# Reading a Nanobody Interface, One Substitution at a Time

The binder here covers a greasy patch on its target, where helices lined with hydrophobic and polar side chains meet strands rich in phenylalanine, and a polar loop marks one edge. The target is a DUF3887 domain-containing protein from bacteria, and the binder is a nanobody. Every structure and every effect below is computed; nobody has measured binding here.

Target sequence: MRIKGMIVIGFLLMSASVCQAQDQPPRAMAENFFRMLQAGKVSQAYDQLFVGSSIPQVKPQEAEMVKRQTESGLSLYGKILGFELVREEKFGTSVVRLVYVLKSEKNPTVWELYFYKPKANWFLARFFFNDQFQLLEAKQ

Starting nanobody: QVQLVESGGGLVQPGGRLRLSCAASGFTFTRAIMQWYRQSPGTERELVAAISFSGVGTDYGDSVKGRFTISRDNAKTTVYLEMNSLKPEDTATYYCSAWEPLDQYWGRGTQVTVSS

Predicted structure:
């Protein structure tokens, strides 16, 4: 007795997390970056933060160098203990400035990230960090 | 224009001491981690010492730890390397480097030779 079975093709509809990262708001992108830094995944942290950014295209060698130098530079402050959003400033609908404190055993570092949205998606336009507190000041 | 100008190198006997200086200009000094590297012929450039933006943190290569001290004077925009108990293996060209996130700058180097 031959049973003609219908082949039921089940599709797993879960999208890759990479696509969702590109659609995320600036806070989600920044906090994913700091979680990955805390986990010691510095290279992956920058790769995800740079998605859609012109930084790796304009400065490709510097974008690779920043991974090694960030790992070395942050080790000067001891183990990363956590992070904290200090300031979010919106400049119209297209530019957001985020300021974070990255908590480390010996001293904090202060991180400034600018995100830009020319169309539907946000991307990193500029970032900087320092262990001095001028970055905590408002720009607005 | 960024400039990093090293000085204080020279010939010294084993067990001696030297103090290297690096005068920096053309950038905001406190926005950079300052570093000393060295390179001997036929080798890759190696990190010797690093000091954080404000000077609160320092780190050293294993072969120089306890003998070398990095410091910075942010008012004079100068970084220093105090080298004590010098050994023949410390013979190298010493380079000052400034790392401002996404940018790294280099001096031309100063020669240190440790020989009898």
């Amino acid at each position: 007795m031959r049973i003609k079975g219908m082949i039921v093709i089940g599709f797993l509809l879960m999208s890759a997390s990479v696509c969702q990262a590109q659609d995320q708001p600036p806070r989600a992108m920044a906090e994913n970056f700091f979680r990955m830094l805390q986990a010691g995944k510095v290279s992956q942290a920058y790769d995800q933060l740079f998605v859609g950014s012109s930084i790796p295209q304009v400065k490709p060698q510097e974008a690779e160098m920043v991974k090694r130098q960030t790992e070395s530079g942050l080790s000067l402050y001891g183990k990363i203990l956590g992070f904290e959003l200090v300031r979010e400033e919106k400049f119209g609908t297209s530019v957001v400035r985020l300021v974070y404190v990255l908590k480390s055993e010996k001293n904090p570092t202060v991180w400034e990230l600018y995100f830009y949205k020319p169309k539907a998606n946000w991307f990193l336009a500029r970032f900087f960090f320092n262990d001095q507190f001028q970055l905590l000041e408002a720009k607005q | 224009q960024v400039q990093l100008v090293e000085s204080g190198g020279g010939l010294v006997q084993p067990g001696g001491r030297l103090r290297l200086s690096c005068a920096a200009s053309g950038f905001t000094f406190t926005r950079a981690i300052m570093q000393w590297y060295r390179q001997s012929p036929g080798t890759e450039r190696e990190l010797v010492a690093a000091i954080s933006f404000s000077g609160v943190g320092t780190d050293y290569g294993d072969s120089v730890k306890g003998r070398f001290t990095i410091s910075r004077d942010n008012a004079k925009t100068t970084v220093y390397l105090e080298m004590n108990s010098l050994k023949p293996e410390d013979t190298a060209t010493y380079y000052c480097s400034a790392w401002e996130p996404l940018d790294q700058y280099w001096g031309r180097g100063t020669q240190v030779t440790v020989s009898s």

Residues are numbered sequentially along each chain. In the starting model, the binder's CDR3 does most of the greasy work: W99, P101 and L102 lie against target residues such as M65, V66, F127, F128 and F129. CDR2 covers the target's Y77 and its polar loop at D131, while CDR1 adds I33 against L76 and a hydrogen bond from Q35 to Q69. Each design below changes the reference, meaning the best design so far.

## P101M

Problem: Binder residue 101 sits in CDR3, facing the target's phenylalanine-rich strands. Does rigid proline or flexible methionine suit it better?

Solution: P101M brings a predicted gain and becomes the reference. P101 touches the target's F128 and F129; M101 keeps both and adds F127. Elsewhere, W99 loses V66 and D103 loses its salt bridge with K59, so the gain comes despite some losses. A likely reason is that methionine's longer, flexible, hydrophobic chain covers more of the aromatic surface.

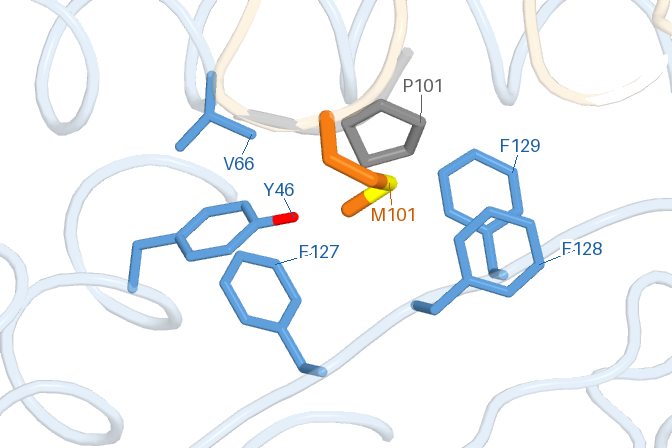
P101M beside the target's F127, F128 and F129, with the old side chain in gray, the new one in orange and target residues in blue. These views use one predicted model apiece and draw its polar contacts as dashes; the description keeps to bonds found in a majority of the models.

## V56Y/M101R

Problem: One substitution puts a large aromatic ring in CDR2, and the other puts a positive charge at the CDR3 position just discussed. Can the interface take both?

Solution: The pair is predicted to diminish binding severely, and the reference stays. V56 rests on the target's Y77 and N107, and M101 on its three phenylalanines. The variant has no reliable modelled placement, so its new contacts cannot be read. Arginine's charge probably sits poorly among phenylalanines, but the two changes are not separated.

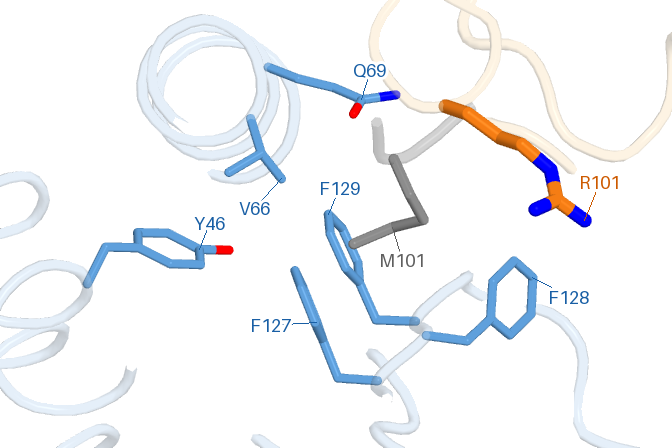
M101R near the target's F127, F128 and F129.

## S52E/F53N

Problem: These neighbors in CDR2 face the target's polar loop. What happens if serine becomes acidic and phenylalanine becomes polar?

Solution: The predicted effect is strongly negative, so the reference is unchanged. S52 touches the target's Y77 and hydrogen-bonds to D131, while F53 lies over F129, N130 and D131. No dependable pose emerges for the variant. Glutamate would bring negative charge toward the acidic D131, a plausible source of repulsion, though the loss of the F53 ring may matter just as much.

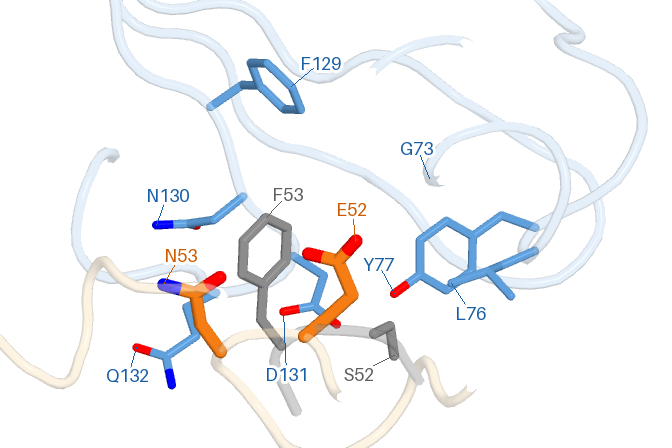
S52E and F53N near the target's Y77, F129, N130 and D131.

## F53V/T58W

Problem: Here residue 53 stays hydrophobic but shrinks, while T58, also in CDR2, becomes a bulky tryptophan. Is greasiness at 53 enough?

Solution: A large predicted loss follows, and the design is set aside. F53 covers the target's F129, N130 and D131; T58 only grazes L76 and K106. Again the modelled placement is too uncertain to show what replaces these contacts. Valine has less surface than phenylalanine and no ring, which may leave the site underfilled, but the added tryptophan could equally be to blame.

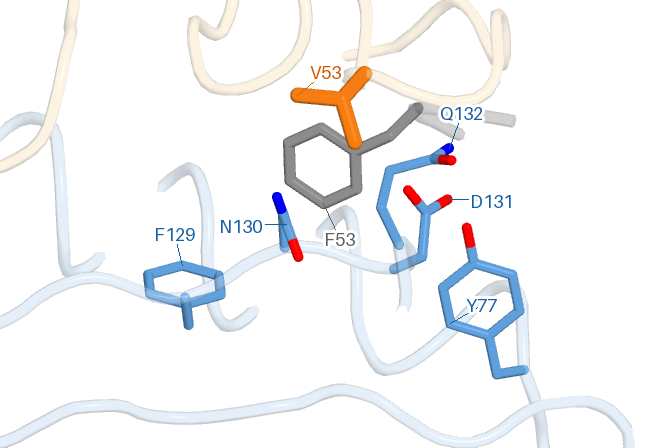
F53V near the target's F129, N130 and D131.

## R31V/Q35Y

Problem: In CDR1, a charged arginine becomes a small hydrophobic valine, and a glutamine becomes a larger, aromatic tyrosine. Do their target contacts survive?

Solution: They do, yet the pair is predicted to weaken binding greatly, and the reference holds. V31 still touches the target's F128, and Y35 still hydrogen-bonds to Q69. The losses are next door: I33 leaves L76, W99 leaves M65 and L102 leaves I55. Tyrosine's extra bulk may push these neighbors away, although the design cannot say which substitution is responsible.

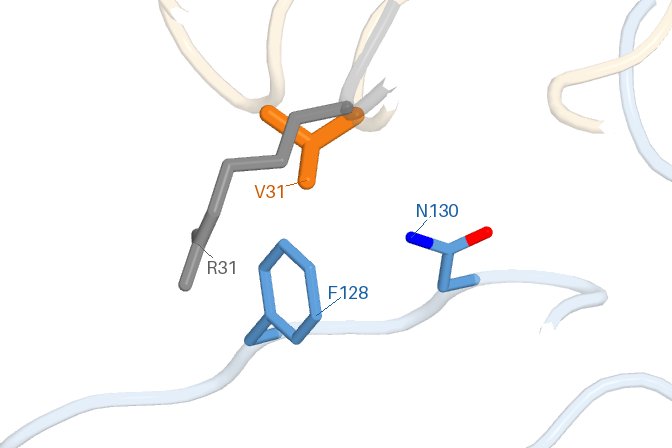
R31V near the target's F128 and N130.

## A50W

Problem: A50 is a tiny residue at the start of CDR2. Is there room for the largest side chain of all?

Solution: Apparently not: A50W alone is predicted to cut binding sharply, and the reference remains in place. A50 makes only slight contact with the target's L76, and the tryptophan variant yields no trustworthy pose. The simplest inference is size, since a small residue close to the target leaves little space for a big ring.

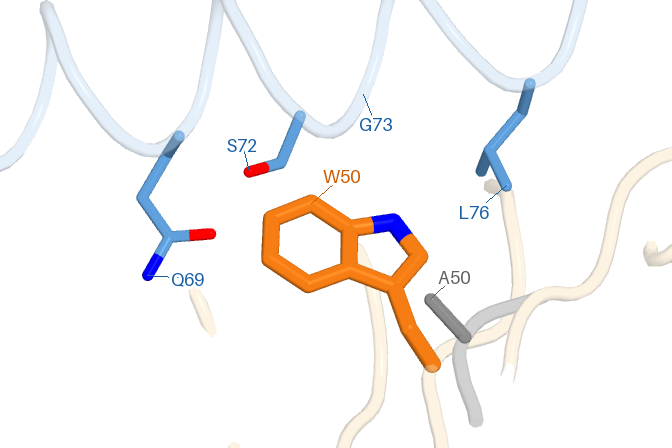
A50W near the target's Q69, G73 and L76.

## L102F

Problem: L102, in CDR3, points into a mostly hydrophobic site on the target. Would a larger aromatic side chain fill it better?

Solution: The predicted loss is large, so leucine stays in the reference. L102 touches the target's I55, K59, E62, V66 and F127. F102 keeps all of these except K59 and gains F50, but the surroundings suffer: I33 loses G73 and L76, Q35 loses its hydrogen bond to Q69, and D103 comes close to E62, which has the same charge. The bulkier ring seems to fit only at its neighbors' expense.

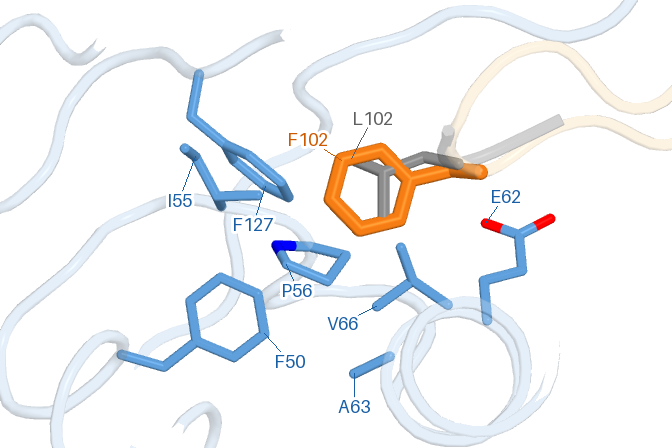
L102F near the target's F50, I55, E62, V66 and F127.

## G57L/M101N

Problem: CDR2 trades a glycine for a leucine, while residue 101 becomes polar but uncharged. Is asparagine tolerable where methionine sits?

Solution: Binding is predicted to drop heavily, and this design is not carried forward. G57 barely meets the target's L76, whereas M101 lies against F127, F128 and F129. The variant's placement is not confident. Asparagine is shorter and polar, a poor match for phenylalanine rings, but leucine at 57 may contribute too.

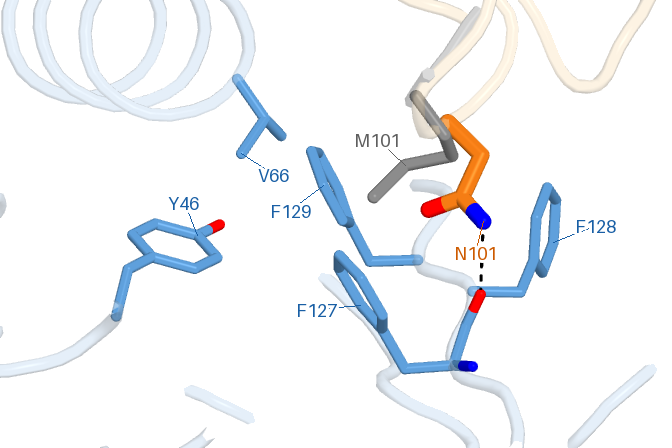
M101N near the target's F127, F128 and F129.

## S52N/G57F

Problem: Both changes enlarge CDR2, one with a polar side chain and the other with an aromatic ring. Do extra contacts bring extra binding?

Solution: Not in this model: the predicted effect is negative, though less severe than a collapse, and the reference survives. N52 keeps S52's contact with the target's Y77 and its hydrogen bond to D131. F57 gains Y77, K106 and N107. However, S54 loses its hydrogen bonds to D131, and I33 loses G73. The added bulk may disturb the loop's polar grip, with neither substitution singled out.

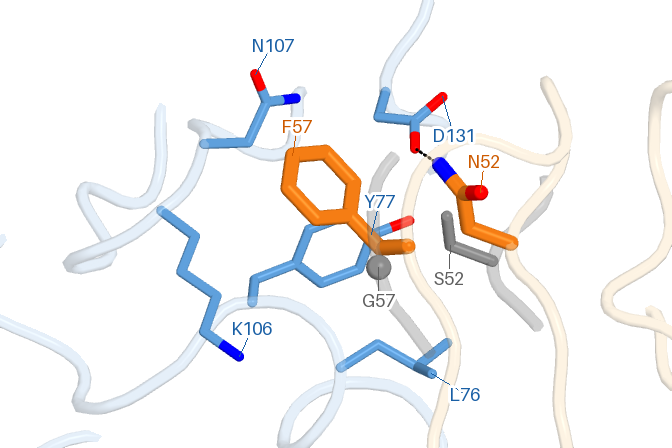
S52N and G57F near the target's Y77, K106, N107 and D131.

## L102V

Problem: If residue 102 is made smaller rather than larger, does the site still accept it?

Solution: L102V is predicted to diminish binding greatly, so the reference keeps L102. Leucine's contacts with the target's I55, K59, E62, V66 and F127 have no readable replacement, because the variant's pose is unreliable. Valine is hydrophobic but shorter, and probably fills the site less well.

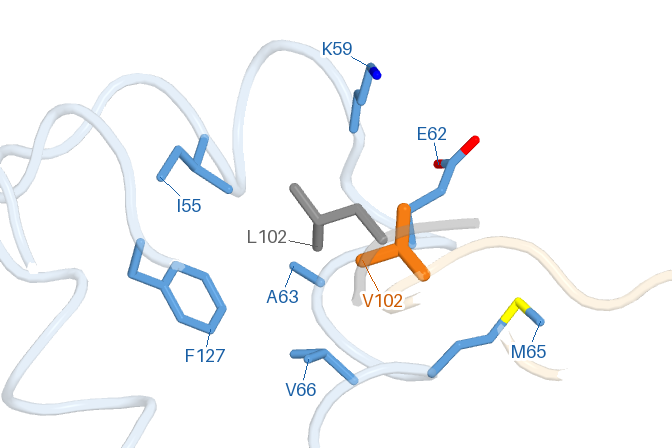
L102V near the target's I55, E62, V66 and F127.

## V56D/L102M

Problem: Methionine is close to leucine in size but more flexible. Can it stand in at 102 while V56 in CDR2 becomes acidic?

Solution: Another large predicted loss leaves the reference as it was. V56 rests on the target's Y77 and N107, and L102 on its greasy site; neither new side chain has a dependable placement. Aspartate gives up V56's hydrophobic surface beside Y77, a plausible cost, but methionine's share is unknown.

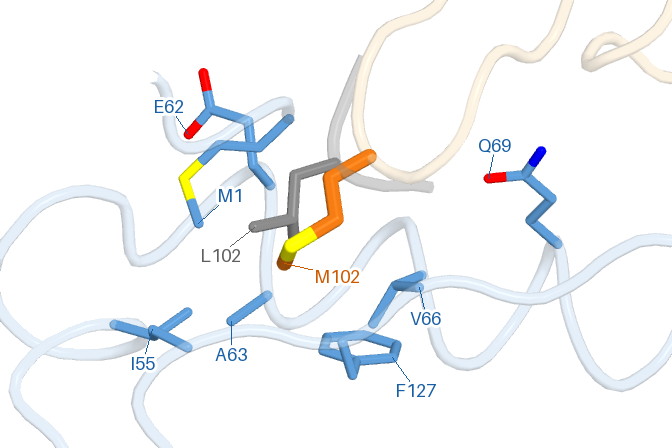
L102M near the target's I55, E62, V66 and F127.

## I33V/L102I

Problem: Both substitutions keep a hydrophobic side chain, one in CDR1 and one in CDR3. Are such mild changes harmless?

Solution: The model says no, with a steep predicted loss and no change of reference. I33 touches the target's G73 and L76, and L102 its usual five residues, but the variant settles into no convincing pose. Valine is smaller than isoleucine, and isoleucine is shaped differently from leucine, so a poorer fit is likely at one site or both.

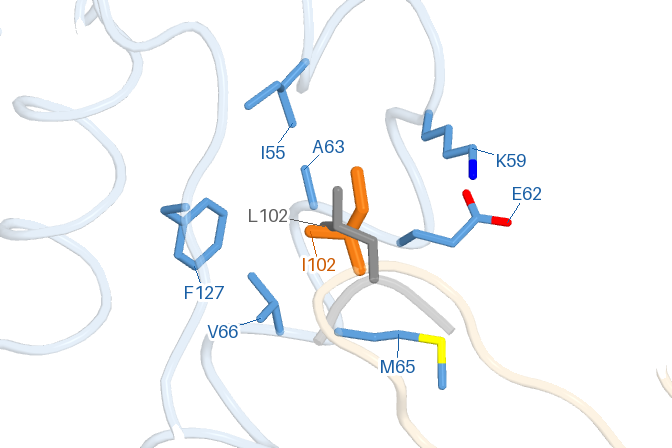
L102I near the target's I55, E62, V66 and F127.

## G55S/D103N

Problem: G55 in CDR2 has no steady target contact, and D103 in CDR3 has only marginal ones. Can changes at such quiet positions matter?

Solution: This pair is predicted to boost binding and becomes the new reference. S55 still makes no steady contact; N103 grazes the target's M65 but no longer K59, and I33 loses G73. These contacts do not explain the gain, nor do they show which substitution supplies it.

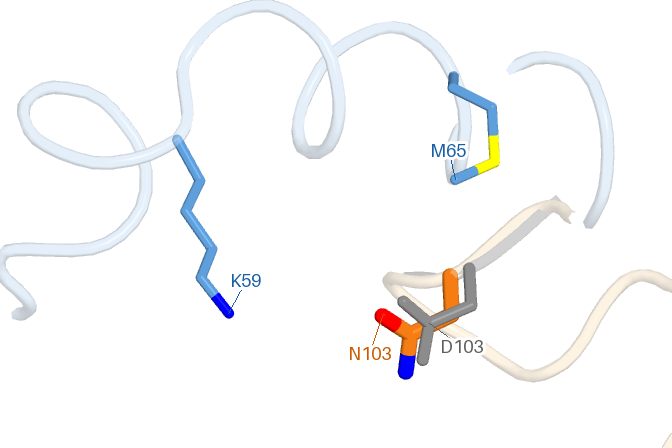
D103N near the target's K59 and M65.

## T30I/S54P

Problem: T30 in CDR1 and S54 in CDR2 both sit by the target's polar loop. What if both become nonpolar?

Solution: The predicted loss is large, and the reference is kept. T30's backbone hydrogen-bonds to the target's N130, and S54 hydrogen-bonds to D131, partly through its backbone. The variant's pose is not credible enough to compare. Proline lacks serine's hydroxyl and constrains the backbone, so S54's bonds are probably at risk, but T30I may also play a part.

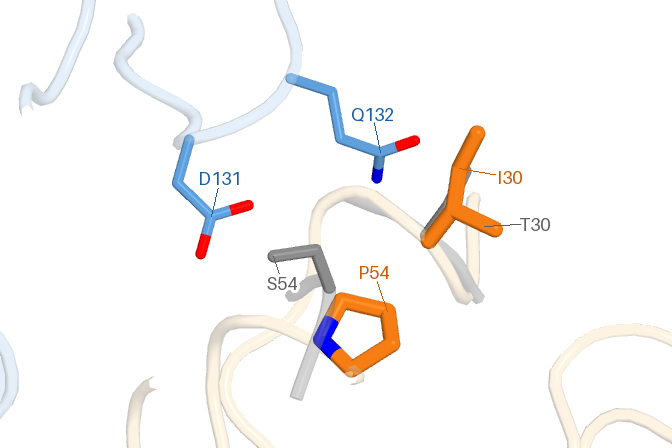
T30I and S54P near the target's D131 and Q132, with the variant laid onto the earlier design's pose.

## A32V/I33M

Problem: CDR1 gains a slightly larger residue at 32, which has no steady target contact, and a longer, more flexible one at 33. Does the extra reach help?

Solution: There is a predicted gain, and the pair enters the reference. I33 touches only the target's L76, while M33 reaches G73, L76, Y77 and F129. V32 still makes no steady contact, and E100 now touches F128. Methionine's reach is the likeliest reason, although A32V is not tested separately.

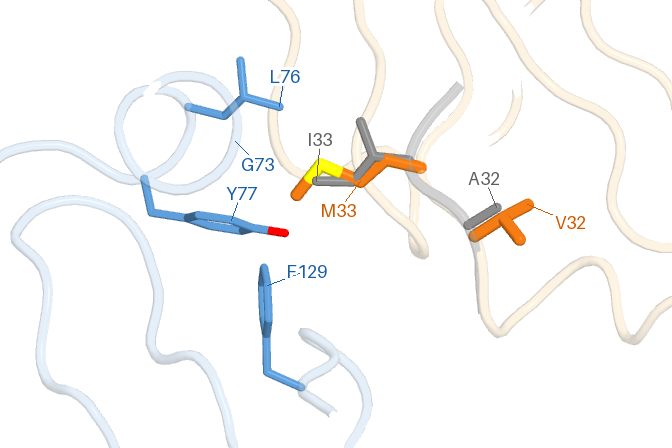
A32V and I33M near the target's G73, L76, Y77 and F129.

## The final design

The last reference is the overall best, with a large predicted gain over the start. It carries P101M, G55S, D103N, A32V and I33M.

Final nanobody: QVQLVESGGGLVQPGGRLRLSCAASGFTFTRVMMQWYRQSPGTERELVAAISFSSVGTDYGDSVKGRFTISRDNAKTTVYLEMNSLKPEDTATYYCSAWEMLNQYWGRGTQVTVSS

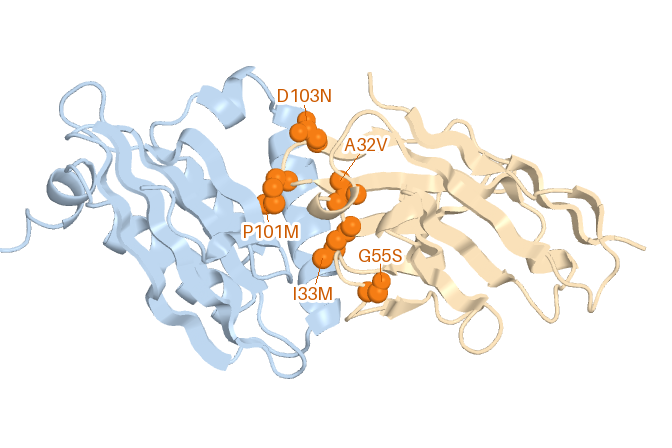
The whole final complex, with the target in pale blue, the binder in pale orange and the side chains that differ from the start as orange spheres.

## What this target wants from a binder

The predictions favor a hydrophobic core ringed by polar contacts. At 101, flexible methionine suits the target's phenylalanines; it beats proline, and designs with arginine or asparagine there fare badly, though each carries a second change. At 102, leucine looks closely fitted: phenylalanine and valine each fail alone, and methionine and isoleucine fail in pairs. At 33, methionine's reach appears useful, while valine does poorly in a pair.

Around that core, the models favor keeping W99 against the target's M65, Q69, T70 and F129, and Q35 bonded to Q69. Near D131, they favor a small polar residue at 52, serine at 54 and a full aromatic ring at 53, though the evidence at all three comes from paired changes.

What to avoid is bulk at 50, where tryptophan alone is costly, and probably at 57. Acidic side chains facing D131 also look risky. The gain that came with G55S/D103N remains unexplained, a reminder that visible contacts do not account for every prediction.